Mutations in a minibinder against a putative transposase

A tryptophan in a loop marks one end of the site studied here on a putative transposase, beside a strand rich in lysine and arginine. The target sequence may represent a single domain of the protein.

Target: MYSYNRCDRNPERNHKKIRKKKGYFCLQVKGNQKALKEDIEDYFADKGFRKKLKGEGMYSRKTEKQRGRLETREYYYTEEIEWFIKRNKEWKEVKGIGASILTTEENGKKQEQKRYYITNITGEWKNL

Starting 64-residue binder: DKDLEEVLKELKEEAKELMKKPSSDNYDDHLVIFELEDESSGKSYVVVIYFEGGELVMKIKPLN

Structure prediction before any mutation:
Amino acid sequence: MYSYNRCDRNPERNHKKIRKKKGYFCLQVKGNQKALKEDIEDYFADKGFRKKLKGEGMYSRKTEKQRGRLETREYYYTEEIEWFIKRNKEWKEVKGIGASILTTEENGKKQEQKRYYITNITGEWKNL
Amino acid sequence: DKDLEEVLKELKEEAKELMKKPSSDNYDDHLVIFELEDESSGKSYVVVIYFEGGELVMKIKPLN
């Protein structure tokens, strides 16, 4: 006959069950992944694709001026990436690719920086 | 079953591996986000992982 006494167990021992639900990323693709970067670069270098993306609202532009410095940031984005996934199968979780172009003009000199991204964040790409 | 500390440790390593794939040495523009659920309480969290000044930063925020 057992009595209900558990004086030797620690009632403060909590078993937490933490589960990962979703993972999201926005990652810059750099030169150490030459083939990956070139695929994305070639896509966004195409004037026809860029025009298509502008017409579809997959383009954003913001211009700022500070003390004679003019900065223009352009963003392009696409989720039509079946070709990309076929060429880069280890990146099958990617949902979109993007490019940002920063143009700065100061003292008559113009500089341009291009960056390329892979992401699975959708619906709010303009806030990246 | 895993507690929060174990999961956060695993997420940190997973984020590092994700960041290495498209880049070798400069992660300043990289962002990794995980959603977590504490099944014992039903509470959810967001873990945001990025680099700031060459150091990995991990922030945890309640989702609900």
């Amino acid at each position: 006959m057992y009595s209900y006494n558990r004086c030797d167990r620690n009632p403060e021992r909590n078993h937490k069950k933490i589960r990962k639900k979703k993972g999201y990323f926005c990652l810059q693709v750099k030169g150490n992944q030459k083939a990956l970067k070139e695929d994305i670069e070639d896509y966004f270098a195409d004037k026809g694709f860029r025009k298509k993306l502008k017409g579809e609202g997959m383009y954003s532009r913001k211009t700022e001026k500070q003390r004679g410095r003019l900065e223009t940031r352009e963003y392009y984005y696409t989720e039509e990436i079946e070709w990309f996934i076929k060429r880069n199968k280890e990146w099958k979780e990617v949902k979109g690719i993007g490019a940002s172009i920063l143009t700065t003009e100061e003292n008559g000199k113009k500089q341009e920086q291009k960056r390329y991204y892979i992401t699975n964040i959708t619906g709010e790409w303009k806030n990246l | 079953d895993k507690d929060l500390e174990e999961v956060l440790k695993e997420l940190k390593e997973e984020a590092k591996e994700l960041m290495k794939k498209p880049s070798s040495d400069n992660y300043d523009d990289h962002l990794v986000i995980f959603e977590l659920e504490d099944e014992s309480s039903g509470k959810s969290y967001v873990v945001v992982i990025y680099f700031e000044g060459g150091e990995l930063v991990m922030k945890i925020k309640p989702l609900n």

All structures were computed, and each change in binding reflects how a predictive model rated the interface, not a measurement. The binder's first strand paired with the target backbone from Lys17 to Cys26, while its first helix reached from target Ile18 to Trp91. Each design was made from, and compared with, the best so far, called the working design.

1. Mutating aspartate 1 to histidine gave a design expected to be a weaker binder. Either residue lay against target Lys17, and binder Glu37 moved its salt bridge from target Lys21 to Arg19. Losing a negative charge near lysine may have mattered here, but the contacts offered no clear explanation.

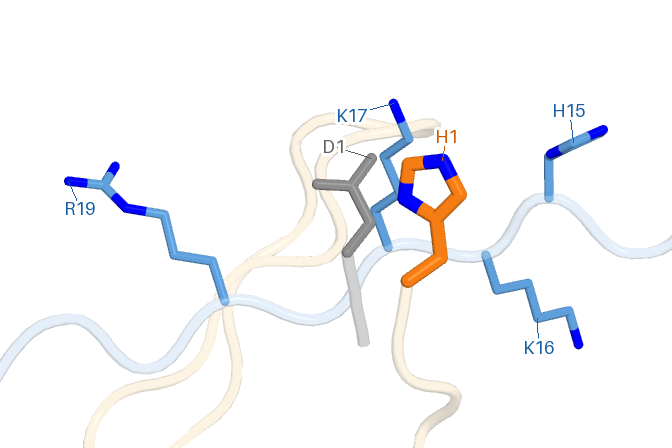
Aspartate 1 to histidine near target Lys17 and Arg19, with the old side chain gray, the new one orange and target residues blue. In every panel, a dashed line is a polar contact in that particular model; the text follows the consensus of the predictions, so the two can differ.

2. With leucine 4 changed to glutamate in the first helix, weaker binding was expected. Glutamate still rested on target Ile18, but binder Lys2 lost its backbone hydrogen bond to that residue. A charged group probably suited this hydrophobic neighbor less well than leucine.

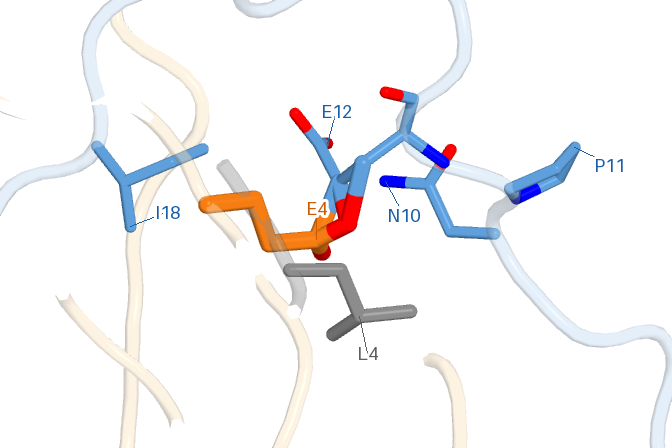
Leucine 4 to glutamate, with target Asn10, Pro11, Glu12 and Ile18.

3. Glutamate 37 to valine, in the first strand, was expected to make a far weaker binder. The glutamate had paired with the backbone of target Arg19 and formed a salt bridge with target Lys21. The mutant could not be placed reliably, suggesting that a short, uncharged side chain was a poor match for these basic residues.

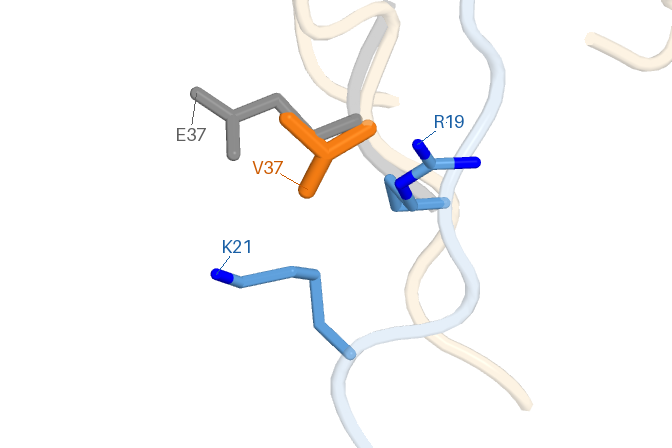
Glutamate 37 to valine, overlaid on the earlier pose, with target Arg19 and Lys21.

4. Phenylalanine 34 to leucine, together with glutamate 35 to aspartate, yielded a much weaker predicted binder. Phe34 had covered target Lys20 and Gly23, while Glu35 had hydrogen-bonded to target Tyr24 and the backbone of Lys21 and Lys22. No dependable complex emerged. Both strand residues became smaller, but their effects could not be separated.

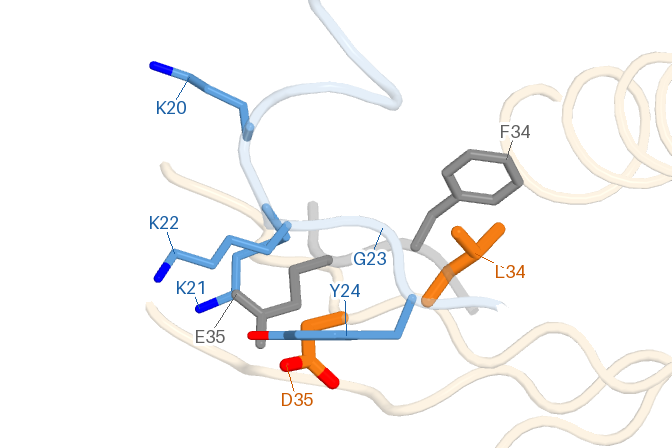
Phenylalanine 34 to leucine and glutamate 35 to aspartate, with target Lys20 through Tyr24.

5. Changing glutamate 39 to leucine, in the loop after that strand, lowered the expected binding. Leucine kept the backbone bond to target Lys17 and the packing on Lys17 and Arg19, but could not form their salt bridges. Charge therefore appeared to matter beyond simple contact.

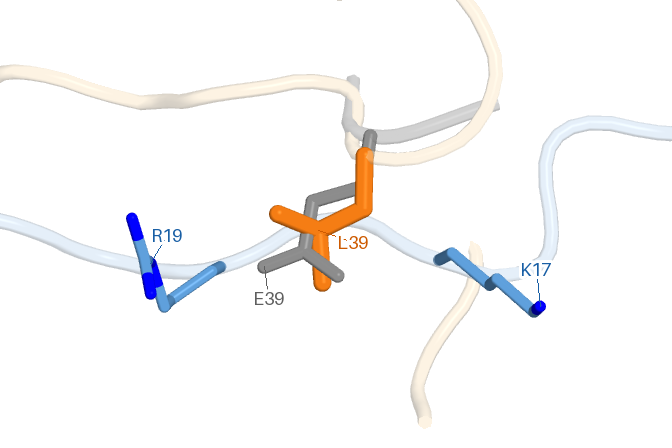
Glutamate 39 to leucine, with target Lys17 and Arg19.

6. The design carrying glutamate 35 to glutamine was expected to be a weaker binder. Backbone pairing survived, but the side chain gave up its packing on target Lys22 and Tyr24 and its hydrogen bond to Tyr24, touching target Trp125 instead. Since the side chains are similar in size, the carboxylate probably held the original arrangement.

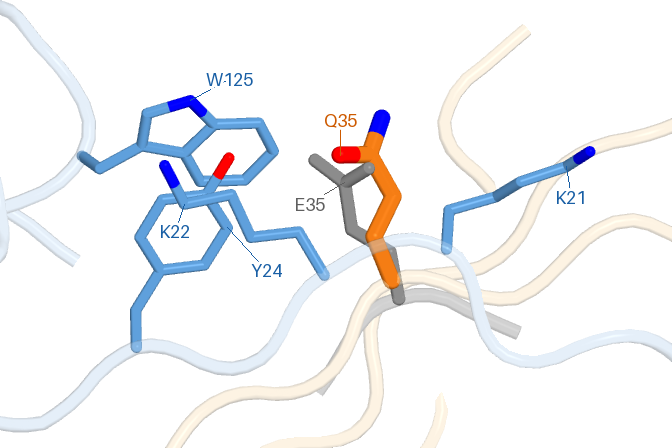
Glutamate 35 to glutamine, with target Lys21, Lys22, Tyr24 and Trp125.

7. Leucine 31 to methionine weakened predicted binding. Both residues paired with target Cys26 through the backbone alone, and the only loss was the distant salt bridge from binder Glu37 to target Lys21. The local contacts did not account for the result.

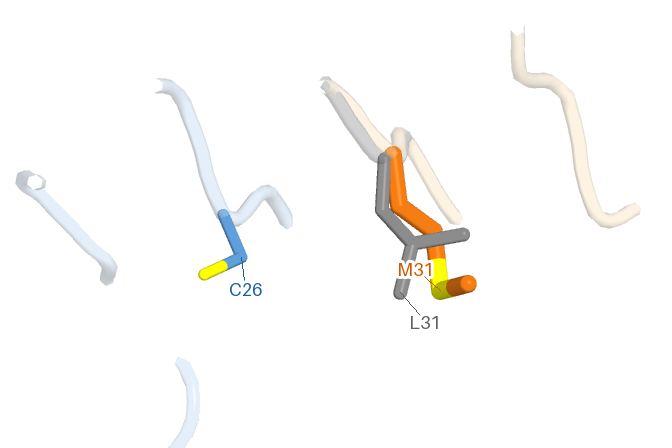
Leucine 31 to methionine, with target Cys26.

8. Combining leucine 4 to glutamine with leucine 31 to asparagine produced what was expected to be a far weaker binder. The leucines had contacted target Ile18 and Cys26, respectively, and the mutant's position on the target was uncertain. Polar replacements may have disturbed hydrophobic packing or the strand, though neither could be blamed individually.

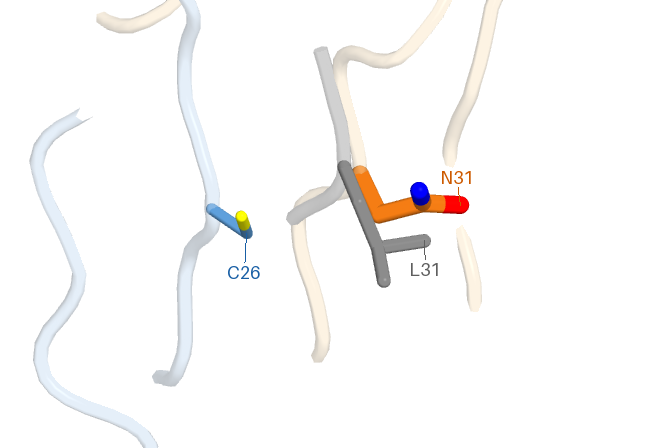
Leucine 31 to asparagine, with target Cys26.

9. When serine 23 became glutamine at the end of the first helix, a weaker binder was expected. Serine had sat against target Lys30, which glutamine only grazed. Neighboring binder Pro22 lost its packing on target Val29 and Trp91 and its backbone bond to Lys30, so the longer side chain may have displaced the helix tip.

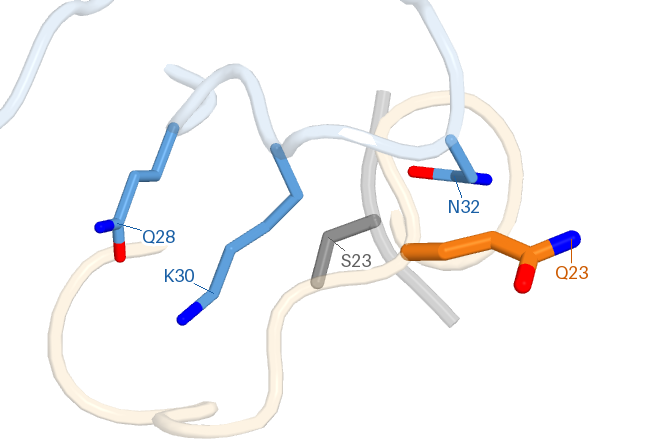
Serine 23 to glutamine, with target Gln28, Lys30 and Asn32.

10. Phenylalanine 34 to aspartate sharply reduced expected binding. The ring had lain over target Lys20 and Gly23, and without it no credible pose was found. Despite the nearby lysine, this position seemed to need a broad nonpolar surface more than a charge, plausibly because glycine leaves room for a ring.

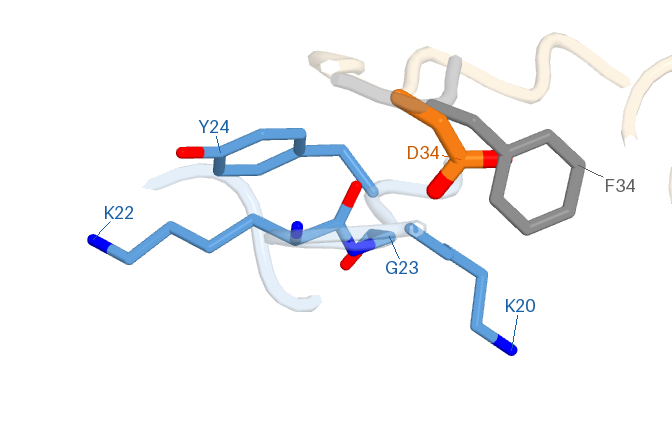
Phenylalanine 34 to aspartate, overlaid on the earlier pose, with target Lys20, Lys22, Gly23 and Tyr24.

11. For glutamate 37 to glycine with glutamate 39 to glutamine, the expectation was a much weaker binder. The pair removed acids that had engaged target Lys17, Arg19 and Lys21, and the complex could not be modelled with confidence. Glycine may also have loosened the strand, but the contribution of each mutation remained unknown.

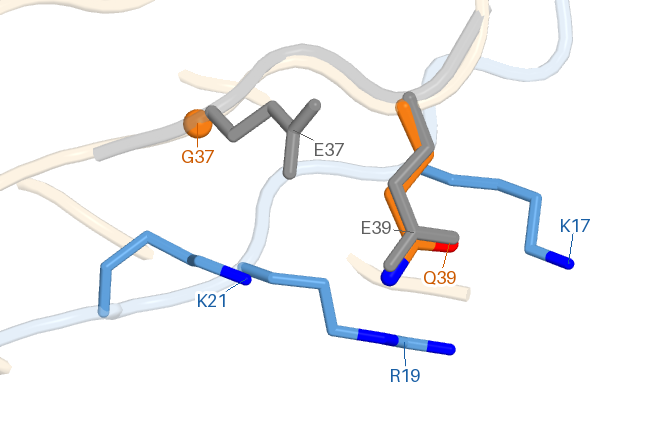
Glutamate 37 to glycine and glutamate 39 to glutamine, overlaid on the earlier pose, with target Lys17, Arg19 and Lys21.

12. Histidine 30 to serine, early in the first strand, was expected to give a stronger binder and became the working design. Serine retained the contact with target Leu27 and the hydrogen bond to the Gln28 backbone, while shedding the packing on Gln28. Binder Pro22 now reached target Ile118, and binder Asp29 packed on target Arg115 and hydrogen-bonded to Tyr117. The smaller residue probably let its neighbors settle closer.

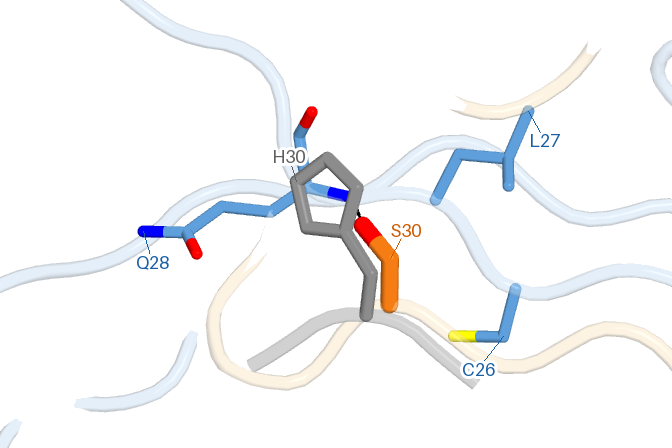
Histidine 30 to serine, with target Cys26, Leu27 and Gln28.

13. Replacing proline 22 with valine raised predicted binding, and the mutation was carried forward. Valine kept the hydrophobic contacts with target Leu27, Val29 and Trp91 and the backbone bond to Lys30, though not the contact with Ile118. Binder Asp28 gained a backbone hydrogen bond to target Gln28. Removing proline's rigid ring may have eased the fit of the helix tip and following loop.

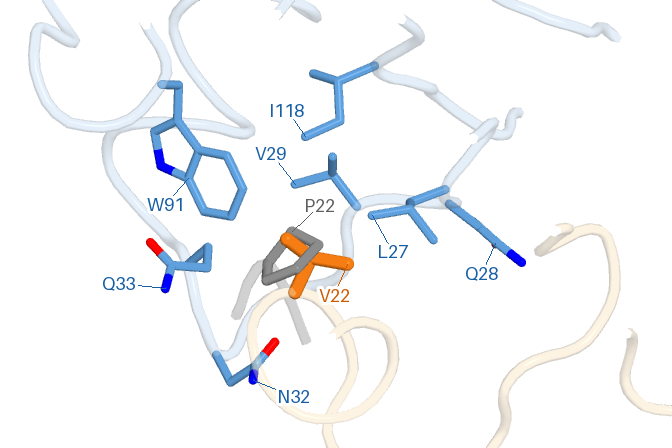
Proline 22 to valine, with target Leu27, Val29, Trp91 and Ile118 among the surrounding residues.

14. Valine 32 to leucine was expected to be a weaker binder and was not retained. Valine had only brushed target Tyr24, Phe25 and Leu27, whereas leucine packed on Phe25. Other contacts formed, including a salt bridge from binder Lys21 to target Glu90, but binder Ser23 lost target Lys30 and Asn32, and binder Asp28 lost target Gln28. The extra bulk may have shifted this region.

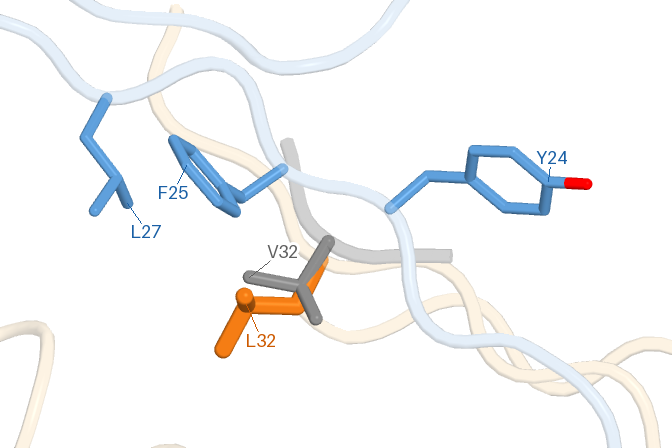
Valine 32 to leucine, with target Tyr24, Phe25 and Leu27.

15. Serine 24 to glycine and serine 44 to glutamate together gave an expected stronger binder, the new working design. The loop serine had by then scarcely touched target Asn32, whereas glycine hydrogen-bonded to it through the backbone. In the second strand, Glu44 formed a salt bridge with target Lys21, where serine had made no lasting contact. Binder Val22 also reached target Ile118, although binder Ser23 and Asp28 lost contacts. Loop flexibility, added charge or both could have been responsible.

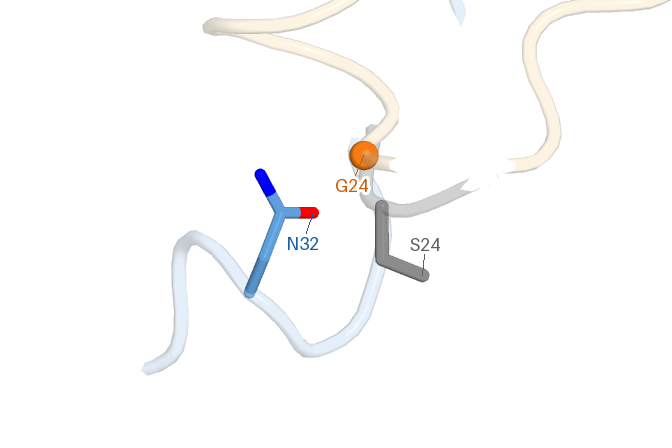
Serine 24 to glycine, with target Asn32.

16. Aspartate 1 to histidine, in this new background, was expected to be a comparable binder, and the working design was unchanged. Histidine left target Lys17 to pack on and hydrogen-bond with target His15. That may have offset the lost contact, suggesting that this mutation's effect depended on context.

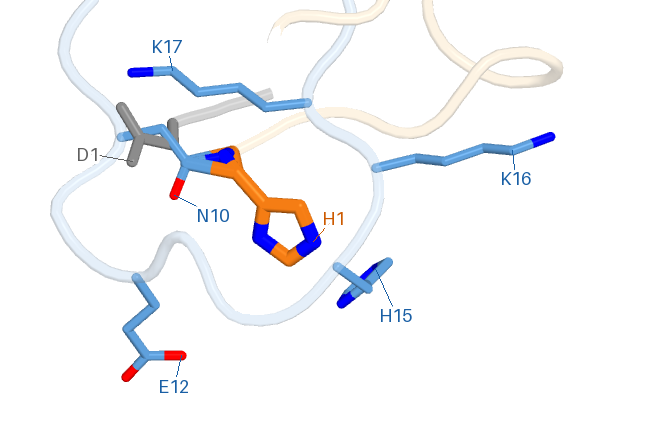
Aspartate 1 to histidine, with target Asn10, Glu12, His15, Lys16 and Lys17.

The best design overall was design 15, which carried Val22, Gly24, Ser30 and Glu44. Its interface was modelled with confidence, and it was expected to be a far stronger binder than the starting design.

Final binder: DKDLEEVLKELKEEAKELMKKVSGDNYDDSLVIFELEDESSGKEYVVVIYFEGGELVMKIKPLN

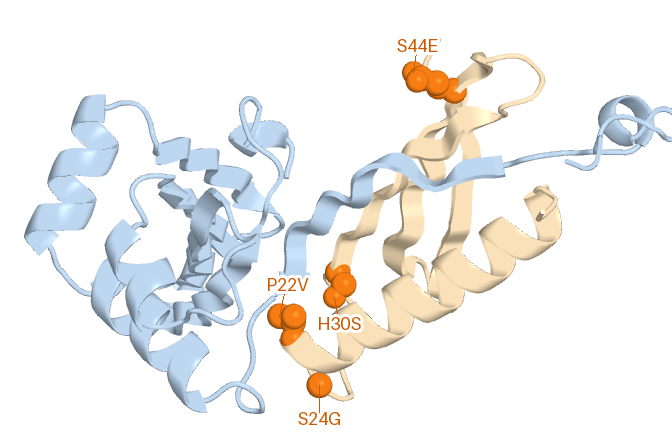
The final complex, with the target pale blue, the binder pale orange and side chains that differ from the start as orange spheres.

The predictions favored a binder strand paired along target Lys17 to Cys26, with glutamates at binder positions 35, 37 and 39 facing target Tyr24 and the basic Lys17, Arg19 and Lys21. They also favored nonpolar binder side chains in specific places: Phe34 over target Lys20 and Gly23, Leu4 on Ile18, and Val22 against Leu27, Val29 and Trp91. Leucine was preferred at binder position 31, for unclear reasons. Small residues suited binder positions 23, 30 and 32, while Gly24 and Glu44 were supported only as a pair. The changes to avoid were neutralizing the glutamates at 35, 37 and 39, putting charge at 4 or 34, and adding bulk near the helix tip and the start of the strand.